# Reading an antibody interface on YerC/YecD

The target is the TrpR-like protein YerC/YecD from Bacillota: MQIDKLRGKSLDQLFDAILTLKDREECYRFFDDLCTMGEVQSLSQRLEVARMLMAGQTYHQIEEDTGASTATISRVKRCINFGADGYKMTIDRLEENK

The starting binder is an antibody Fv: VH: QVQLQESGPGLVKPSETLSLTCTVSGFDIKDYGVHWVRQAPGKGLEWLGVIGGKGDADYNTPFTSRLTISVDTSKNQFSLKLSSVTAADTAVYYCARIVTLGIAHWGQGTLVTVSS VL: EIVLTQSPDFQSVTPKEKVTITCRASQSFGLMLHWYQQKPDQSPKLLIKHANELQSGIPSRFSGSGSGTDFTLTINSLEAEDAATYYCQQNADDILTFGQGTKLEIK

Binder residues are marked HC (heavy chain) or LC (light chain), and unmarked residues belong to the target. Numbering runs sequentially along each chain rather than by an antibody scheme.

The site is mostly helical. Met54 and Ala55 lead into a loop from Gly56 to Thr58, followed by a helix bearing His60, Gln61, Glu64 and Asp65. HC covers this region, LC lies against Lys77, Ile80 and Asn81, and both reach the stretch from Lys88 to Glu95.

Every verdict on binding comes from a computed assessment of a predicted structure, and nothing is measured. Each round mutates the template, the best design so far.

## The rim of the site

Q: In round 1, how do HC Asp31 to Glu and LC Leu31 to Thr fare? The aspartate hydrogen-bonds through its backbone to Arg51 and Gln57, as the leucine does to Asn81.

A: The pair is predicted to be neutral, and the template stays. The glutamate gains a salt bridge to Arg51 but approaches the like-charged Glu48, while LC loses contacts with Lys77 and Asn81. Gains and losses may cancel.

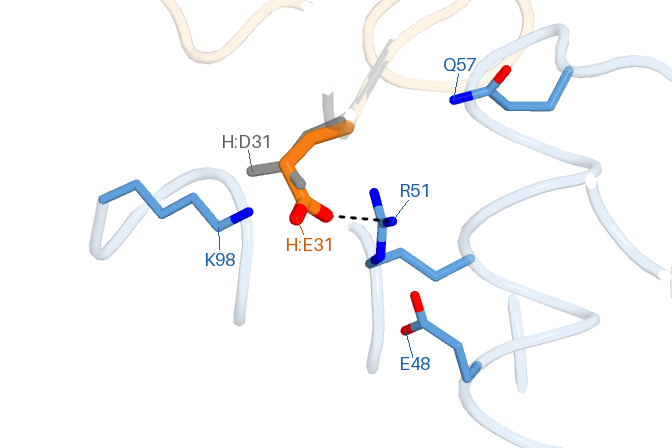
HC Asp31 to Glu near Glu48, Arg51, Gln57 and Lys98, with the old side chain gray, the new one orange and target residues blue. Throughout, dashed lines are the polar contacts of just the one model drawn; the text goes by what most predictions agree on, which may be fewer bonds.

Q: What comes of HC Asp56 to Tyr with LC Asn91 to Glu in round 2? The aspartate hydrogen-bonds to His60 and touches Gln61, and the asparagine's backbone bonds to Lys77.

A: This variant is expected to be a stronger binder and becomes the template. The tyrosine lies across His60, Gln61 and Glu64. The glutamate makes little contact, though LC Asp94 gains a salt bridge to Lys77. Broader aromatic packing may help, but neither mutation is tested alone.

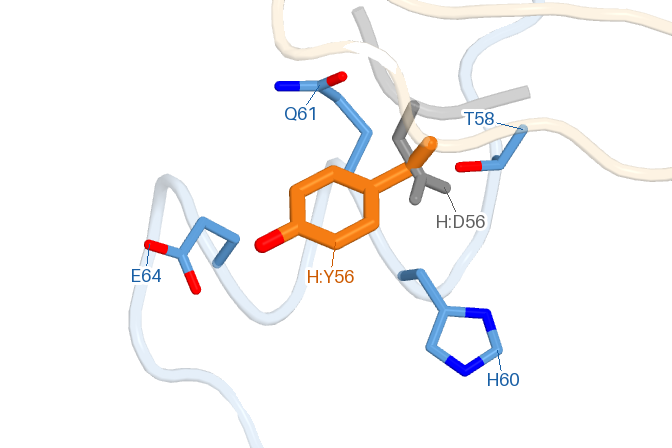
HC Asp56 to Tyr, with Thr58, His60, Gln61 and Glu64.

Q: Round 3 changes HC Lys30 to Asn and LC Leu31 to Lys, where the old residues make backbone hydrogen bonds to Gln57 and Asn81, respectively. What follows?

A: The calculation favors the pair, and both mutations carry forward. The asparagine keeps the Gln57 bond, the new lysine only grazes Asn81, and HC Lys54 settles against Glu64. LC Asp94 loses its salt bridge. These contacts do not clearly explain the gain.

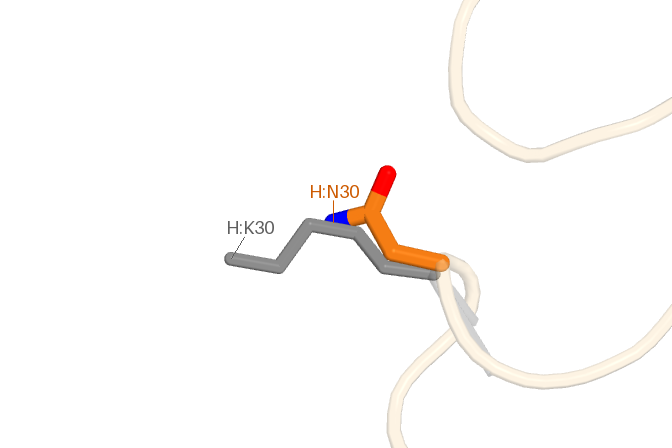
HC Lys30 to Asn, with no target residue near enough to draw.

## Around Glu64, Lys88 and Asp92

Q: How does round 4, HC Gly55 to Arg with LC Glu53 to Met, turn out? The glycine skims Gln61, and the glutamate forms a salt bridge with Lys88 close to the like-charged Asp92.

A: The combination is predicted to be deleterious and is dropped. The arginine pairs with Glu64, but the methionine merely rests against Lys88. Losing that charge partner may cost more than the new bridge returns.

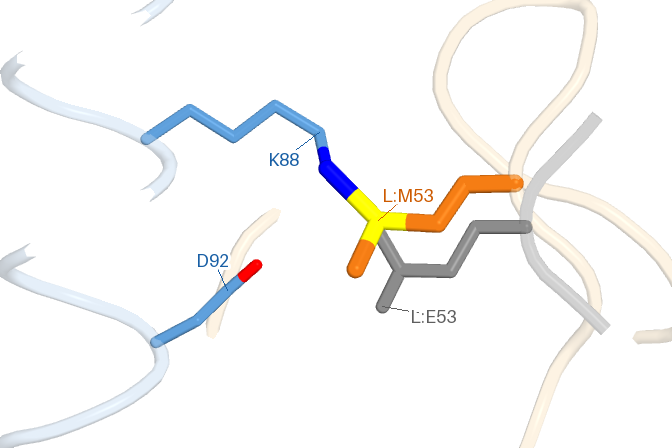
LC Glu53 to Met, with Lys88 and Asp92.

Q: Round 5 makes HC Thr100 to Ser and LC Ala92 to Phe. The threonine touches Met54 and Glu95 and hydrogen-bonds to Asp92, while the alanine's backbone bonds to Lys77. What is the effect?

A: The mutations are predicted to be tolerated, leaving the template unchanged. Serine keeps the Asp92 bond but gives up the packing, and phenylalanine adds contact with Asn81 and Phe82. The hydroxyl may suffice, or the ring may offset a loss.

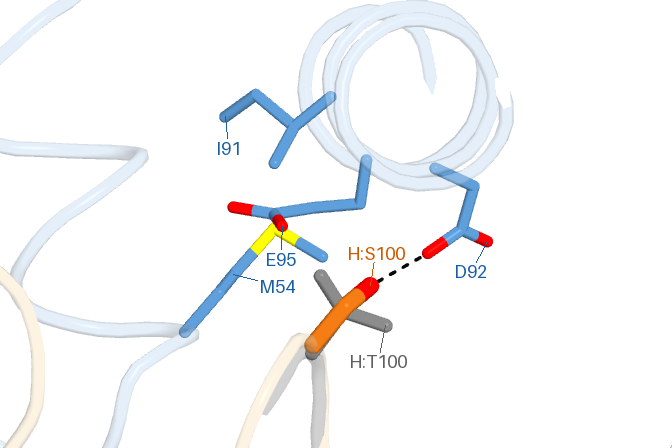
HC Thr100 to Ser, with Met54, Ile91, Asp92 and Glu95.

Q: What about HC Lys54 to Ser alone, in round 6? The lysine runs along Gln61 and Glu64 and forms a salt bridge with Asp65.

A: A weaker binder is expected, so the lysine stays. Serine hydrogen-bonds to Gln61 but reaches neither acidic residue, suggesting that length and positive charge suit this patch.

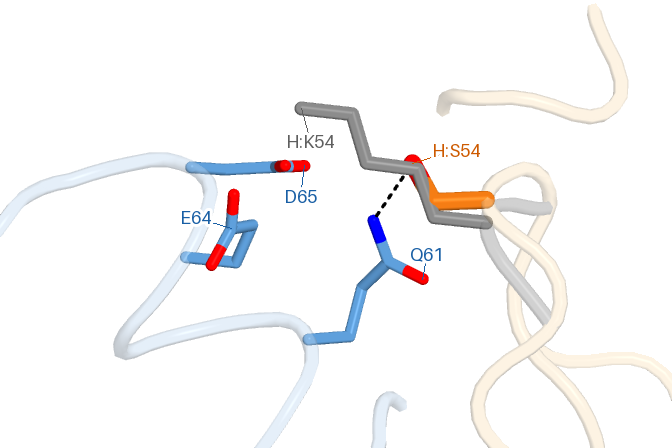
HC Lys54 to Ser, with Gln61, Glu64 and Asp65.

## Around Met54, Ala55 and Glu95

Q: Round 7 combines HC Tyr32 to Pro and HC Leu101 to Ile. The tyrosine contacts Ala55 and hydrogen-bonds to Glu95 and Lys98. The leucine packs against Met54 and Lys88, bonding backbone to backbone with Met54. How does the variant compare?

A: It is strongly disfavored by the calculation and set aside. Proline loses the tyrosine's contacts, and isoleucine keeps the packing without the backbone bond. HC Gly33 and HC His35 also lose their bonds to Ala55 and Gly56. Proline's ring and isoleucine's branching could each disturb the backbone fit.

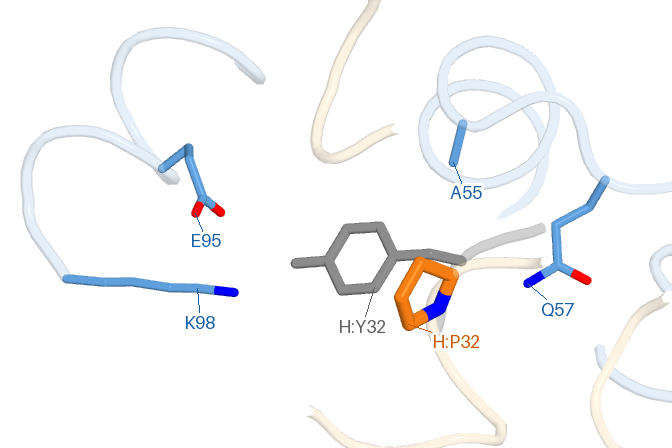
HC Tyr32 to Pro, with Ala55, Gln57, Glu95 and Lys98.

Q: What do HC Tyr32 to Phe and HC Tyr56 to Arg do in round 8? The first tyrosine meets Ala55, Glu95 and Lys98, and the second covers His60, Gln61 and Glu64.

A: Together they are predicted to be highly damaging, and both tyrosines remain. Phenylalanine retains only Ala55. Arginine bonds to His60 and pairs with Glu64 but leaves Gln61. The missing hydroxyl at HC 32 is a plausible cause, though the lost ring at HC 56 may contribute.

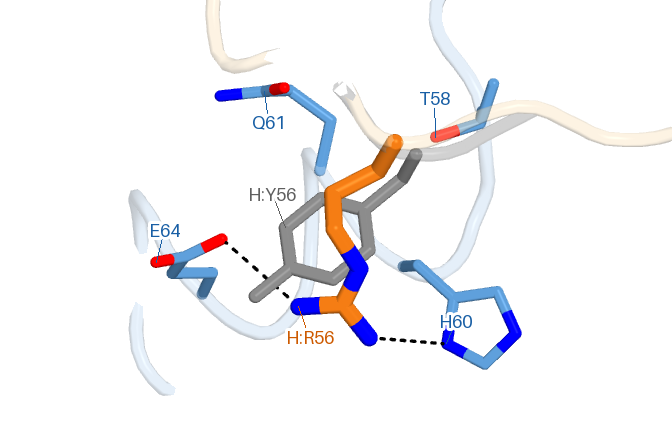
HC Tyr56 to Arg, with Thr58, His60, Gln61 and Glu64.

Q: Round 9 brings HC Val99 to Ile and HC Leu101 to Gln. The valine rests on Glu95, the leucine on Met54 and Lys88. What is the result?

A: A much weaker binder is expected, and the template holds. Isoleucine still meets Glu95, while glutamine keeps Met54 but loses Lys88. A polar amide probably suits this greasy surface poorly, although the pairing prevents firm attribution.

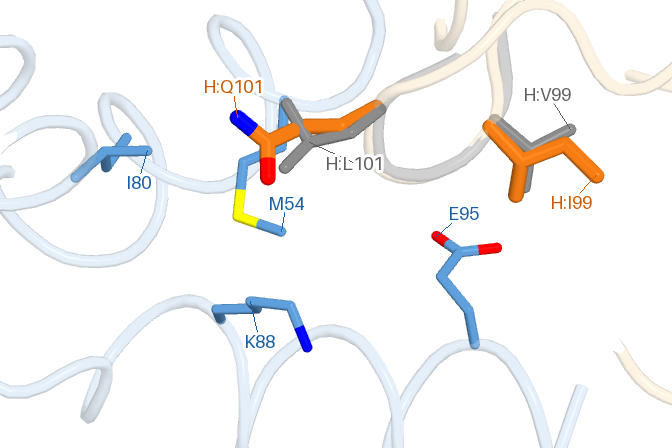
HC Leu101 to Gln and HC Val99 to Ile, with Met54, Ile80, Lys88 and Glu95.

## The Gln57 loop and the Lys88 helix

Q: In round 10, what happens with HC Gly52 to Tyr? The glycine has only faint contact with Gln57 and Gln61.

A: The calculation heavily disfavors it, so the glycine stays. The ring packs against both glutamines, but HC Asn30, HC Gly33 and HC His35 lose their hydrogen bonds to the stretch from Ala55 to Gln57. Its bulk seems to wedge the surfaces apart.

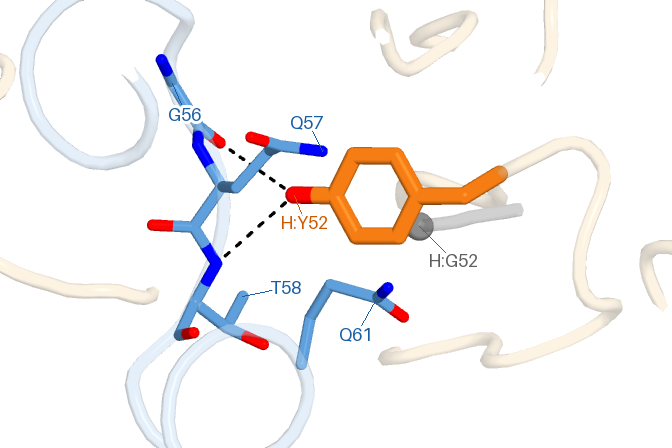
HC Gly52 to Tyr, with Gly56, Gln57, Thr58 and Gln61.

Q: Round 11 pairs HC Gly102 to Ala with LC Glu53 to Thr. The glycine has no lasting target contact, and the glutamate bridges to Lys88. How does this fare?

A: The change is predicted to be damaging and is not kept. Neither new residue steadily touches the target, and HC Leu101 slips off Lys88, although HC Thr100 and LC Glu91 gain contacts. As in round 4, the lost salt bridge is a likely cause, but it is not isolated.

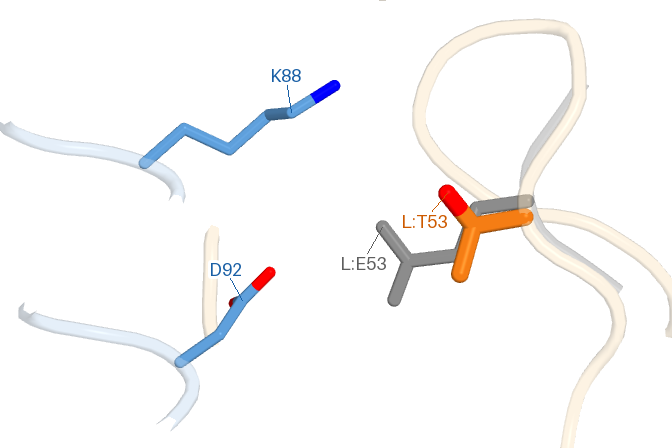
LC Glu53 to Thr, with Lys88 and Asp92.

Q: What of HC Gly52 to Ser with LC Gly30 to Ser, in round 12? The HC glycine brushes Gln57 and Gln61, and the LC glycine brushes Asn81 and Phe82.

A: The predicted effect is neutral, and the template stands. HC Ser52 hydrogen-bonds to Gln61 and LC Ser30 meets Phe82, while contacts elsewhere come and go. Unlike tyrosine, serine appears small enough to leave the bonds around Gly56 intact.

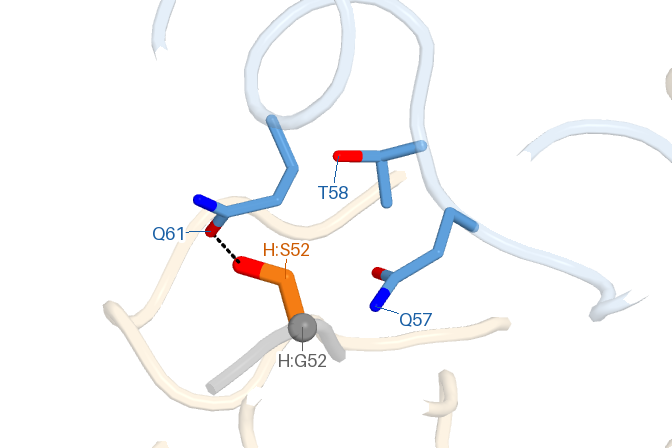
HC Gly52 to Ser, with Gln57, Thr58 and Gln61.

Q: Round 13 makes HC Tyr32 to Glu and HC Val99 to Phe. Both old residues contact Glu95, and the tyrosine also reaches Ala55 and Lys98. What follows?

A: The pair is predicted to be severely deleterious and is discarded. The complex cannot be modelled reliably, so no new contacts can be read. Repulsion from Glu95 and crowding by the new ring are only guesses.

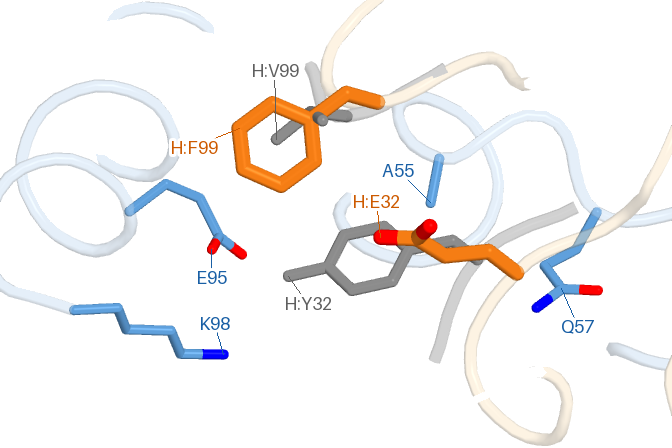
HC Tyr32 to Glu and HC Val99 to Phe, with Ala55, Gln57, Glu95 and Lys98.

## From Phe82 to Met54

Q: How does LC Phe29 to Ile do in round 14? In the template, the phenylalanine only grazes Asn81 and Phe82.

A: The mutation is predicted to be advantageous and joins the template. Isoleucine touches the same residues just as lightly, so the contacts do not explain the gain.

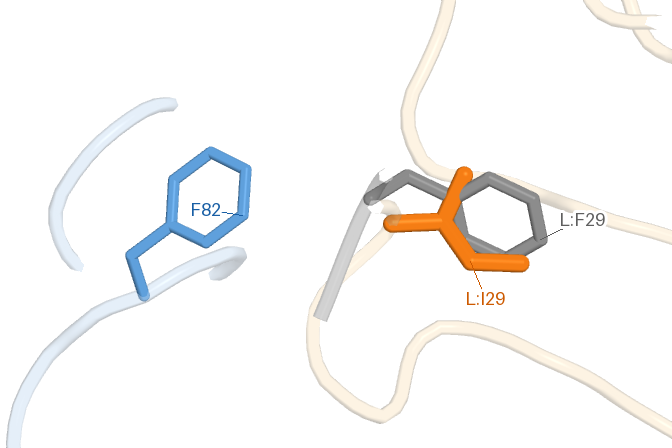
LC Phe29 to Ile, with Phe82.

Q: Round 15 changes HC Ile98 to Leu, where the isoleucine lies against Ala55 and Gly56. What does the swap do?

A: It is disfavored by the calculation, and the isoleucine stays. Leucine keeps Gly56 but loses Ala55. Since the side chains are isomers, the position of the branch probably matters.

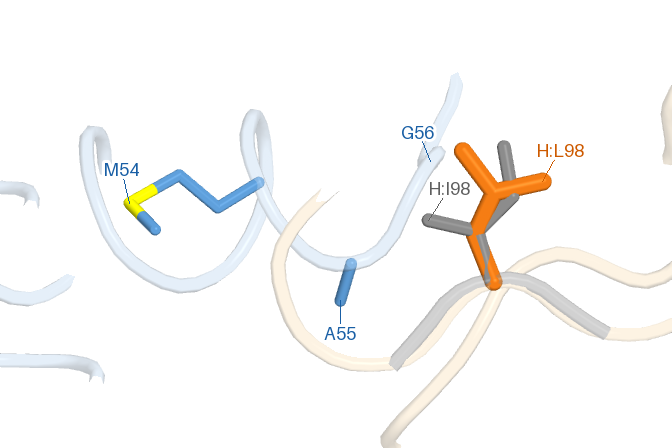
HC Ile98 to Leu, with Met54, Ala55 and Gly56.

Q: What comes of HC Leu101 to Tyr in round 16? The leucine bonds to the Met54 backbone and nestles against Met54 and Lys88.

A: This variant is expected to be a far weaker binder and is not kept. Tyrosine retains the Met54 contacts but trades Lys88 for Ile80, which LC Met32 stops touching. The ring may crowd that neighbor, consistent with a space best fitted by leucine.

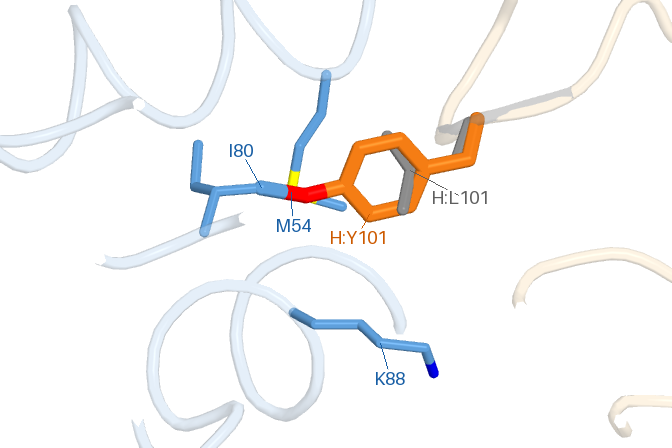
HC Leu101 to Tyr, with Met54, Ile80 and Lys88.

## The interface as a whole

The best design carries HC Lys30 to Asn, HC Asp56 to Tyr, LC Phe29 to Ile, LC Leu31 to Lys and LC Asn91 to Glu. Its interface is modelled with confidence, and it is predicted to be a much stronger binder than the start.

Its sequence is: VH: QVQLQESGPGLVKPSETLSLTCTVSGFDINDYGVHWVRQAPGKGLEWLGVIGGKGYADYNTPFTSRLTISVDTSKNQFSLKLSSVTAADTAVYYCARIVTLGIAHWGQGTLVTVSS VL: EIVLTQSPDFQSVTPKEKVTITCRASQSIGKMLHWYQQKPDQSPKLLIKHANELQSGIPSRFSGSGSGTDFTLTINSLEAEDAATYYCQQEADDILTFGQGTKLEIK

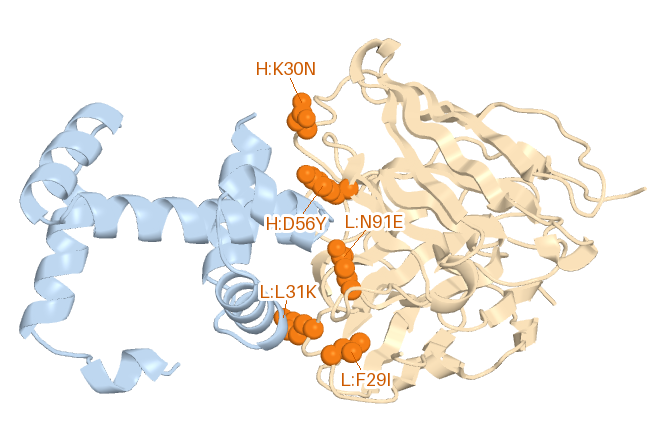
The whole complex, with the target pale blue, the binder pale orange and side chains that differ from the start as orange spheres.

The predictions favor a close fit from Met54 to Gln57, with leucine at HC 101, isoleucine at HC 98 and a small residue at HC 52. Tyrosine at HC 32 appears to link Ala55 to Glu95, though it is only ever replaced alongside another mutation.

Around that center, they favor a long, positive side chain at HC 54 facing Asp65. Paired mutations also point to an aromatic ring at HC 56 along His60 to Glu64, and an acid at LC 53 facing Lys88. Isoleucine is preferred to phenylalanine at LC 29 for no evident reason.

The predictions argue against bulk at HC 52, a ring or polar group at HC 101, and giving up the HC Tyr32 hydroxyl or the salt bridges to Asp65 and Lys88. Added packing appears to be a poor trade when it costs the hydrogen bonds to the backbone of Ala55 and Gly56.